# Substitutions in a helical minibinder against a Streptomyces phosphoribosyltransferase domain

The target was a phosphoribosyltransferase domain-containing protein from Streptomyces. Its binding site combined a largely hydrophobic patch of helix and strand with loops carrying charged side chains.

Target sequence: MSGTPMWRRDRLLTISWEAMGRMLNGLADDIRASDFVPTVVAGIARGGLPPAIALSNQLAIEDFRILGIPRNTSNSRYSERDEAVLNYVVPQRSFSGAHVLLVDDIMGDGGTMALAKSTVLELGAAEVRTVVVVRNLGAANTADFQAVEVDDWTVFPWEAPPGAGELAVPLRV

Starting binder, 73 residues: MMTKEEIEENLRERMEILQEIIDLIKQYLKDRKAGKKADGDKLLEAAFELMDVVEELDELYNEAKRDEEERAR

Backbone model:
């Protein structure tokens, strides 16, 4: 179900746990149907962790890892650049020979995913494939697996719900 | 507020907790694969605990970066 715009840009798009479950089941099916056989699941903290854990469970992959790649804004009043910065990889184990499924919740501008991918390759991964639940239509790149493409701001089920004054519609999957 | 040494110690402590939670998740996945009864509520709880620890780590890294920037001025 990739490539189809879901909503207009002036609304928050809410994702229920039920919708998340259906999207993750579909992603797992797509991965099983592919020629990629992952040996490691690596979640990009923070929002990538729930979908990564779910996919590890559904694909029965025991080797679970975390990459800490927050967007780090300089405290300088003259810097407005928001960059992805690698803070940690846990556990600190080699990726040598690993077939890595690299998971995030959303593909925005793609910078976080690019840094994550280069990191695991530098640590010895033999193959990397990327997964997002949501791809923003403004992103320059696609993930190898994605559930939906949207132009709206999204609210994931682990995030605070929209406020009373915010216009929100549910994502239908 | 926190010294450099205090920030480094807190980072180490949080990394240990993160590793412990990862080990719990790995054990859950092992148990389920072996056909043992595995409590899905425990997996969800581990996921939320993991996100909390990561948020604390992010704050510590930001504090360390602000401290370095202040000294460079």
């Amino acid at each position: 179900m990739s490539g189809t715009p879901m909503w207009r840009r002036d609304r928050l798009l809410t994702i229920s746990w039920e919708a998340m479950g259906r999207m993750l089941n579909g992603l797992a099916d797509d991965i099983r149907a592919s020629d990629f056989v992952p040996t490691v699941v690596a979640g990009i903290a923070r929002g990538g962790l729930p979908p990564a854990i779910a996919l590890s469970n559904q694909l029965a992959i025991e080797d679970f890892r975390i990459l800490g790649i927050p967007r780090n804004t300089s405290n300088s009043r003259y810097s407005e650049r928001d960059e992805a910065v690698l803070n940690y990889v846990v556990p600190q184990r080699s990726f040598s020979g690993a077939h890595v499924l690299l998971v995030d919740d959303i593909m925005g501008d793609g910078g976080t995913m690019a840094l994550a991918k280069s990191t695991v390759l530098e640590l010895g991964a033999a193959e990397v494939r990327t997964v997002v639940v949501v791809r923003n239509l403004g992103a320059a790149n696609t993930a190898d697996f994605q559930a939906v493409e949207v132009d709206d701001w999204t609210v994931f089920p682990w995030e605070a719900p929209p406020g009373a004054g915010e216009l929100a519609v549910p994502l239908r999957v | 507020m926190m010294t450099k040494e205090e920030i480094e110690e807190n980072l180490r402590e949080r990394m240990e907790i993160l590793q412990e939670i990862i080990d719990l998740i790995k054990q859950y996945l092992k148990d389920r694969k072996a056909g043992k009864k595995a409590d899905g509520d425990k997996l969800l709880e581990a996921a939320f605990e993991l996100m909390d620890v990561v948020e604390e780590l992010d704050e510590l890294y930001n504090e360390a970066k602000r401290d370095e920037e202040e000294r460079a001025r």

The patch included target residues P50, I53, F64, I66, Y88 and V90, with R46, N57 and E62 providing polar groups. The binder lay against it with two helices. Every structure here was modeled, so each effect on binding is a prediction rather than a measurement. Each step was made from the best design so far and compared with it.

## Step 1: M15A

M15A ranked far worse than the starting design. In the binder's first helix, M15 had rested against target Y88 and V90, and with alanine there the binder could not be placed reliably. A lone methyl group probably could not cover those hydrophobic strand residues as the long methionine side chain had.

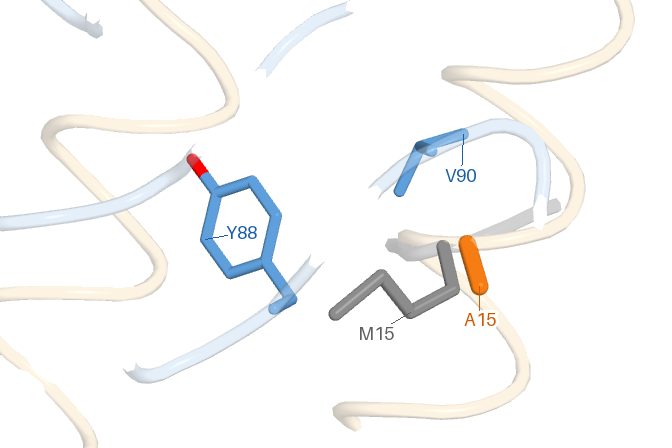
M15A overlaid on the earlier pose near target Y88 and V90, with the old side chain gray, the new one orange and target residues blue. Dashes in these pictures mark polar contacts in a single prediction; the text counts only contacts that most of the models share.

## Step 2: M15D

M15D was expected to reduce affinity sharply. No dependable binding mode emerged to replace the methionine's packing on target Y88 and V90. Aspartate is short, and its charge is costly to remove from water, so it probably made a poor partner for that surface. Methionine stayed.

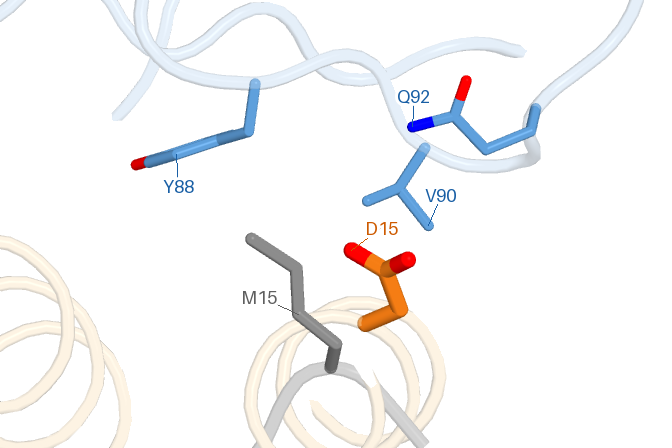
M15D beside target Y88, V90 and Q92.

## Step 3: R66K

R66K left the ranking essentially unchanged and was not kept. Late in the second helix, binder R66 had only grazed target N75, and lysine made no lasting contact. The swap preserved the positive charge at a position that seemed to contribute little.

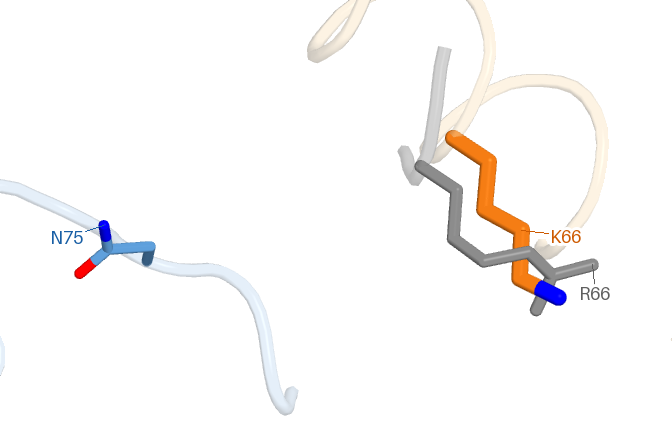
R66K near target N75.

## Step 4: M15N and E55K

Together, M15N and E55K ranked far worse, leaving the pose uncertain. The first removed the methionine that covered target Y88 and V90. The second put a positive charge where binder E55 had formed a salt bridge with target R46. Repulsion was plausible, but losing M15 had already proved costly by itself, so the harm from E55K could not be separated out.

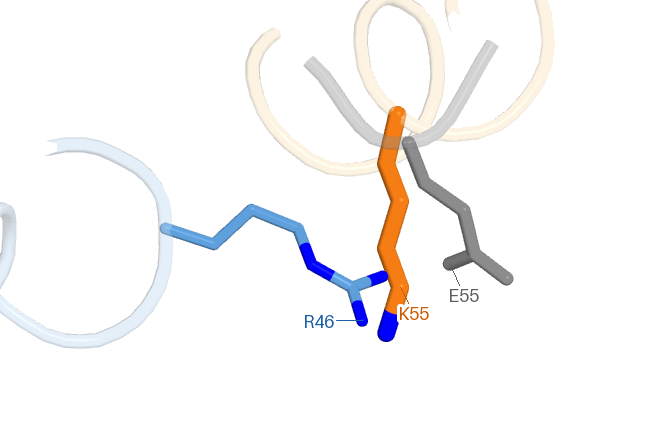
E55K overlaid on the earlier pose, next to target R46.

## Step 5: N10Q and I25V

The pair N10Q and I25V ranked better and became the best design so far. Binder position 10 had no stable target contact with either side chain. Further along the first helix, I25 had packed against target I53, whereas valine, one carbon smaller, only brushed it. Binder L50 also lost its contact with target L49.

The contacts did not explain the gain, since they only became lighter. A smaller side chain may have let the helices settle more comfortably, but this step alone could not assign the credit.

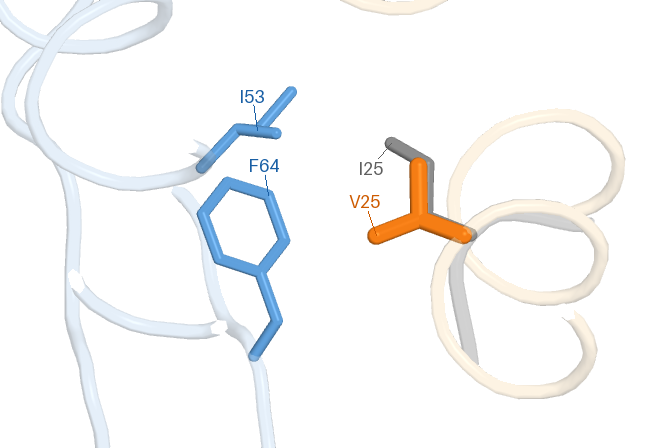
I25V with target I53 and F64.

## Step 6: K26I and L50R

Combining K26I with L50R was expected to reduce affinity greatly, and the complex had no trustworthy arrangement. Binder K26 had been close to target R93, so removing its charge could in principle have eased repulsion. Binder L50, however, had faced target F64 and I66 from the second helix. Forcing a long, charged arginine against those hydrophobic residues was the likelier problem, although neither substitution was tested alone.

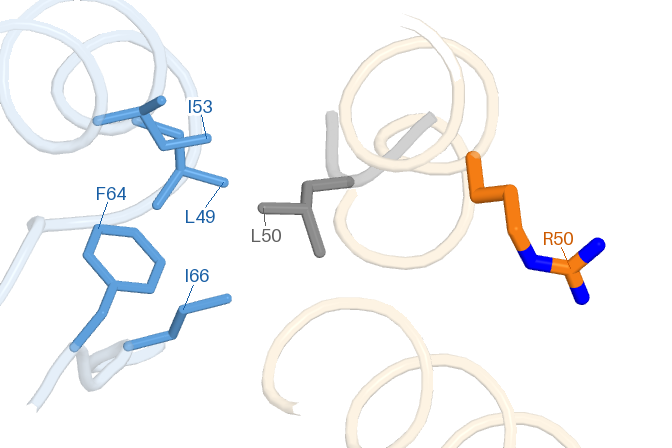
L50R overlaid on the earlier pose, among target L49, I53, F64 and I66.

## Step 7: L50Y

On its own, L50Y ranked far worse. The leucine's contacts with target F64 and I66 gave way to an ill-defined pose. Tyrosine can pack well on hydrophobic surfaces, but it needs room for its ring and a partner for its hydroxyl. The result suggested that space at binder position 50 was tight.

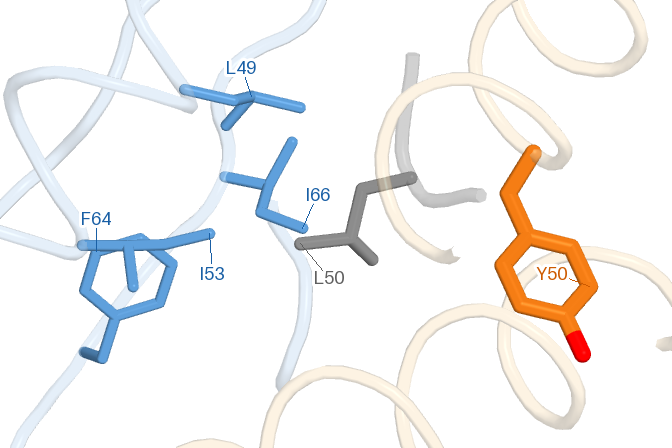
L50Y among target L49, I53, F64 and I66.

## Step 8: Y28Q, A47G and L57D

The triple substitution Y28Q, A47G and L57D ranked far worse, with no convincing placement on the target. Binder Y28 had skimmed target N57, binder A47 had sat against target P50, and binder L57 had leaned on target Y88. Glycine removes a packing methyl and tends to destabilize helices, while aspartate brings charge to a hydrophobic contact. Either could have done the damage, and a contribution from Y28Q could not be excluded.

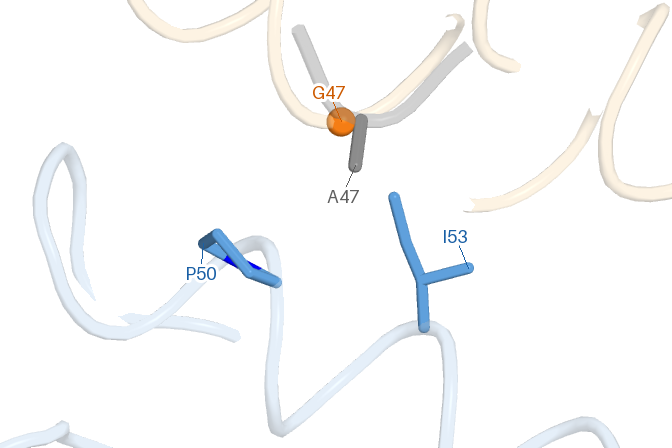
A47G opposite target P50 and I53.

## Step 9: K30R

With K30R, predicted affinity stayed about the same. Binder K30 had already lain against target E62, and arginine kept that contact while adding a salt bridge. Binder K65 also gained a hydrogen bond to target N72. Such polar interactions compete with water, which may be why they brought no clear benefit. The lysine was retained.

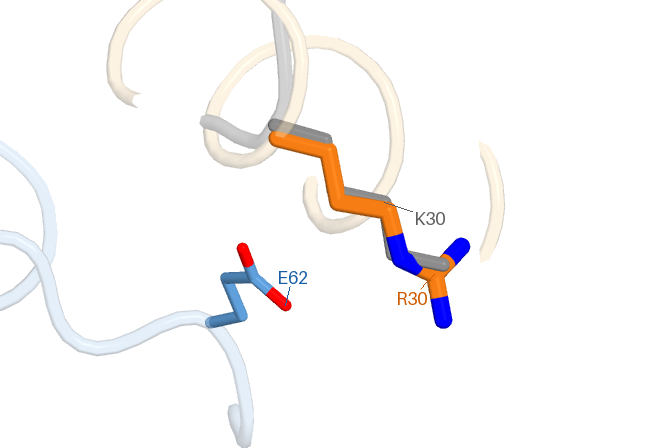
K30R alongside target E62.

## Step 10: M51W

M51W was expected to reduce affinity substantially. From the middle of the second helix, M51 had nestled among target R46, L49, P50 and W158, and the tryptophan variant found no reliable pose. Methionine can bend to follow an irregular hollow, whereas a broad, rigid indole probably could not fit this one.

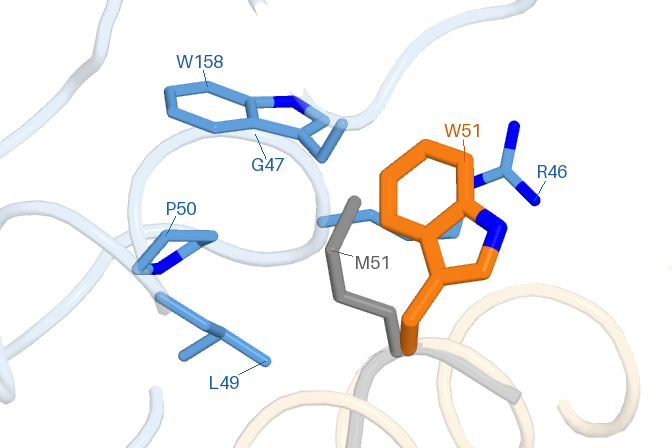
M51W overlaid on the earlier pose, with target R46, G47, L49, P50 and W158.

## Step 11: M1G and Q10N

M1G with Q10N ranked about level with the best design so far and was not adopted. Neither binder position engaged the target steadily, before or after. The step was still informative: Q10N undid one of the substitutions from step 5 at no apparent cost, which pointed to I25V as the likely source of that gain.

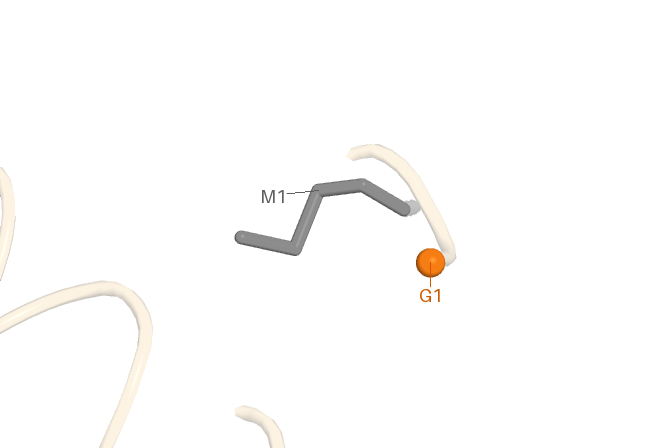
M1G, with no target residue close enough to be drawn.

## Step 12: K65R

K65R made no real difference to the ranking. Binder K65 had made only glancing contact with target S74, while arginine formed a hydrogen bond to target N87. As with K30R, an extra polar contact toward the edge of the interface appeared to be worth little, and the substitution was dropped.

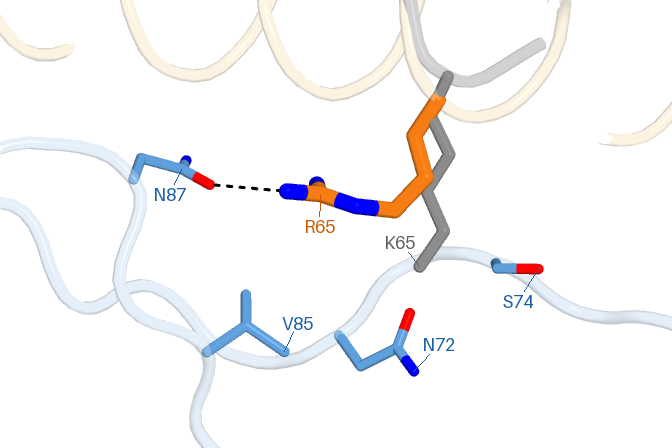
K65R near target N72, S74, V85 and N87.

## Step 13: L29I

L29I was expected to enhance affinity and was carried forward. Near the end of the first helix, leucine had contacted target S56, N57 and E62. Isoleucine kept these and also reached target A60 and I61. Binder K33 gained packing on target A60 and a salt bridge with target E62, although binder L18 lost contact with target I66.

Leucine and isoleucine are the same size but branch at different carbons. The benefit therefore probably came from shape, with this end of the helix fitting more closely against the target loop.

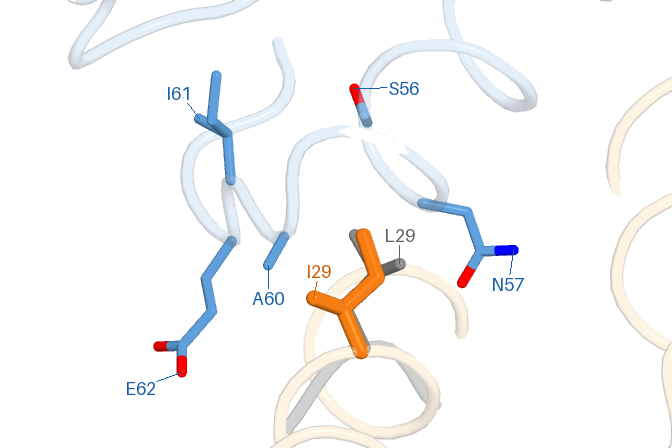
L29I against target S56, N57, A60, I61 and E62.

## Step 14: I22V

After I22V, the design ranked much as before. Binder I22 had touched target F64, I66 and V90, and valine no longer reached V90. Meanwhile, binder L18 picked up target Y88, and binder Q19 met target V90 and P91. These neighbors may have made up for the shorter side chain. Isoleucine remained in place.

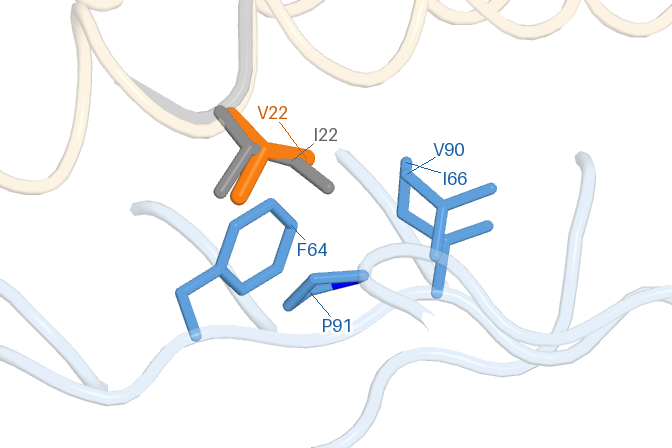
I22V facing target F64, I66, V90 and P91.

## Step 15: N62Y

N62Y had little effect on predicted affinity and was not kept. Asparagine and tyrosine alike merely brushed target T73, so the larger ring apparently found no useful surface to cover. Binder V25 packed more fully on target I53, without a clear effect on the ranking.

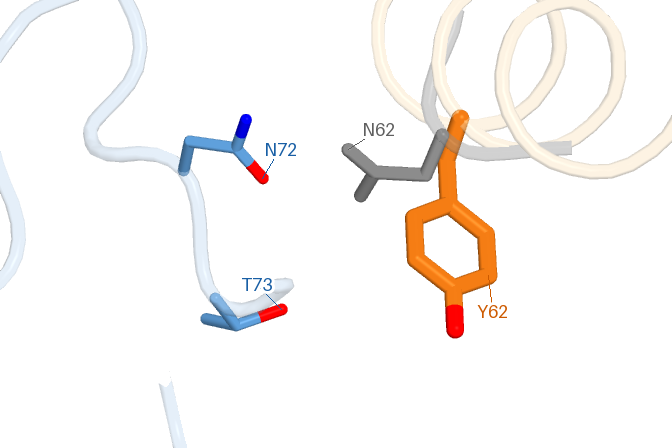
N62Y beside target N72 and T73.

## Step 16: I29Y and V54H

The variant carrying I29Y and V54H ranked far worse and could not be positioned with confidence. Binder I29 had fitted against target S56, N57, A60, I61 and E62, and binder V54 against target A45 and R46. Both substitutions replaced a compact aliphatic side chain with a larger, more polar ring. Crowding at either site could account for the result.

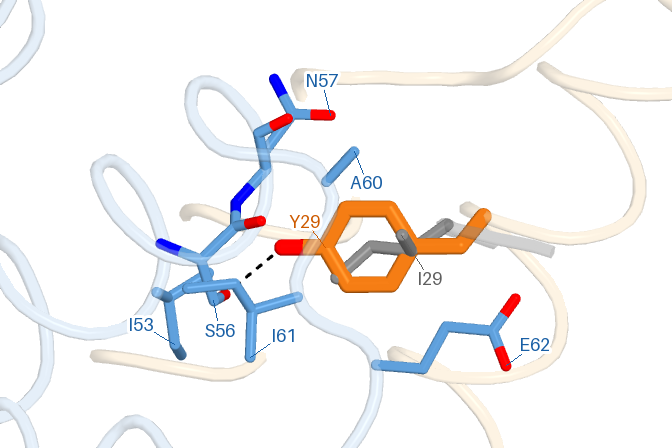
I29Y with target I53, S56, N57, A60, I61 and E62.

## Step 17: M1G, L50A and E55D

M1G, L50A and E55D together ranked better, and all three were kept. Binder position 1 still made no steady contact. Binder L50 had pressed on target I53, F64 and I66, whereas alanine only grazed target L49. The shorter aspartate at binder position 55 preserved both the packing and the salt bridge with target R46. In the first helix, L18 gained contact with target Y88, and V25 with target I53 and F64.

One reading is that less bulk at position 50 let the first helix sit closer, which would fit the poor results with tyrosine and arginine there. M1G had looked neutral in step 11, but the effects of L50A and E55D were never separated.

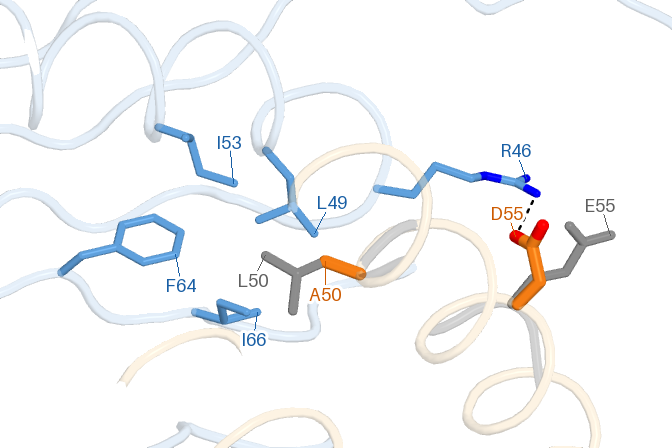
L50A and E55D with target R46, L49, I53, F64 and I66.

## Step 18: I22V and L24E

I22V paired with L24E ranked about the same, so neither was adopted. Valine again held target F64 and I66 while letting go of V90. Binder M15 and Q19 gained contact with that target valine, and Q19 also reached target P91. Binder position 24 had no stable contact either way, which probably explained its tolerance of charge. Elsewhere, binder Y28 lost its packing on target N57, and binder K33 lost a hydrogen bond to the backbone of target A60. The gains and losses seemed to cancel.

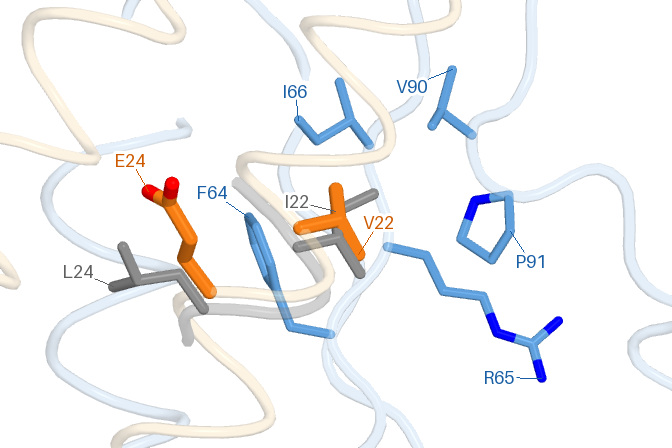
I22V and L24E with target F64, R65, I66, V90 and P91.

## The final design: M1G, N10Q, I25V, L29I, L50A and E55D

The best design overall came from step 17 and included the substitutions kept in steps 5 and 13. It ranked far better than the start, and its interface was predicted with confidence.

Final sequence: GMTKEEIEEQLRERMEILQEIIDLVKQYIKDRKAGKKADGDKLLEAAFEAMDVVDELDELYNEAKRDEEERAR

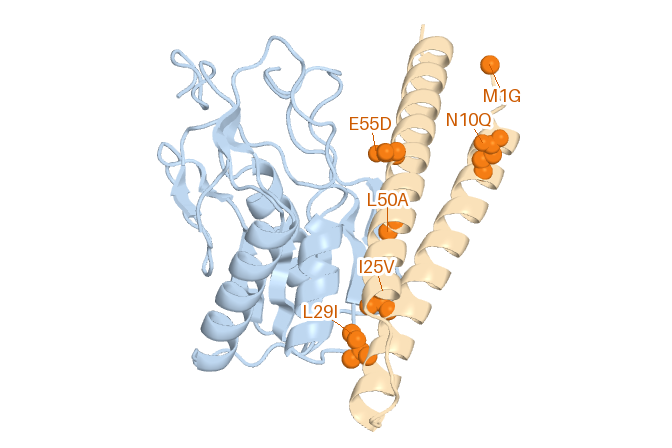
The whole final complex, with the target pale blue, the binder pale orange and side chains that differ from the start as orange spheres.

## What the predictions favored against this target

The predictions favored a hydrophobic face of carefully sized side chains. Binder M15, L18, I22, L57 and Y61 covered the target strands around F64, I66, Y88 and V90. Position 15 favored its long, nonpolar methionine, while position 22 tolerated valine. Flexible binder M51 suited the hollow by target R46, P50 and W158. Binder L44 and F48 covered target W17, though neither was varied.

Near target I53 and F64, smaller residues were favored: valine at binder position 25 and, with less direct evidence, alanine at 50. Isoleucine at binder position 29 suited the target stretch from S56 to E62. Polar contacts framed this face, with an acidic residue at binder position 55 pairing with target R46, binder R32 hydrogen bonding to target N57, and binder K33 pairing with target E62.

The clearest things to avoid in the binder were short side chains at 15 and bulky rings at 50 or 51. Rings at 29 and 54, glycine at 47, positive charge at 50 or 55 and aspartate at 57 were also suspect, but appeared only in combinations. Extra polar contacts at the rim did little by themselves for predicted affinity, which seemed to depend more on how well the hydrophobic face fitted.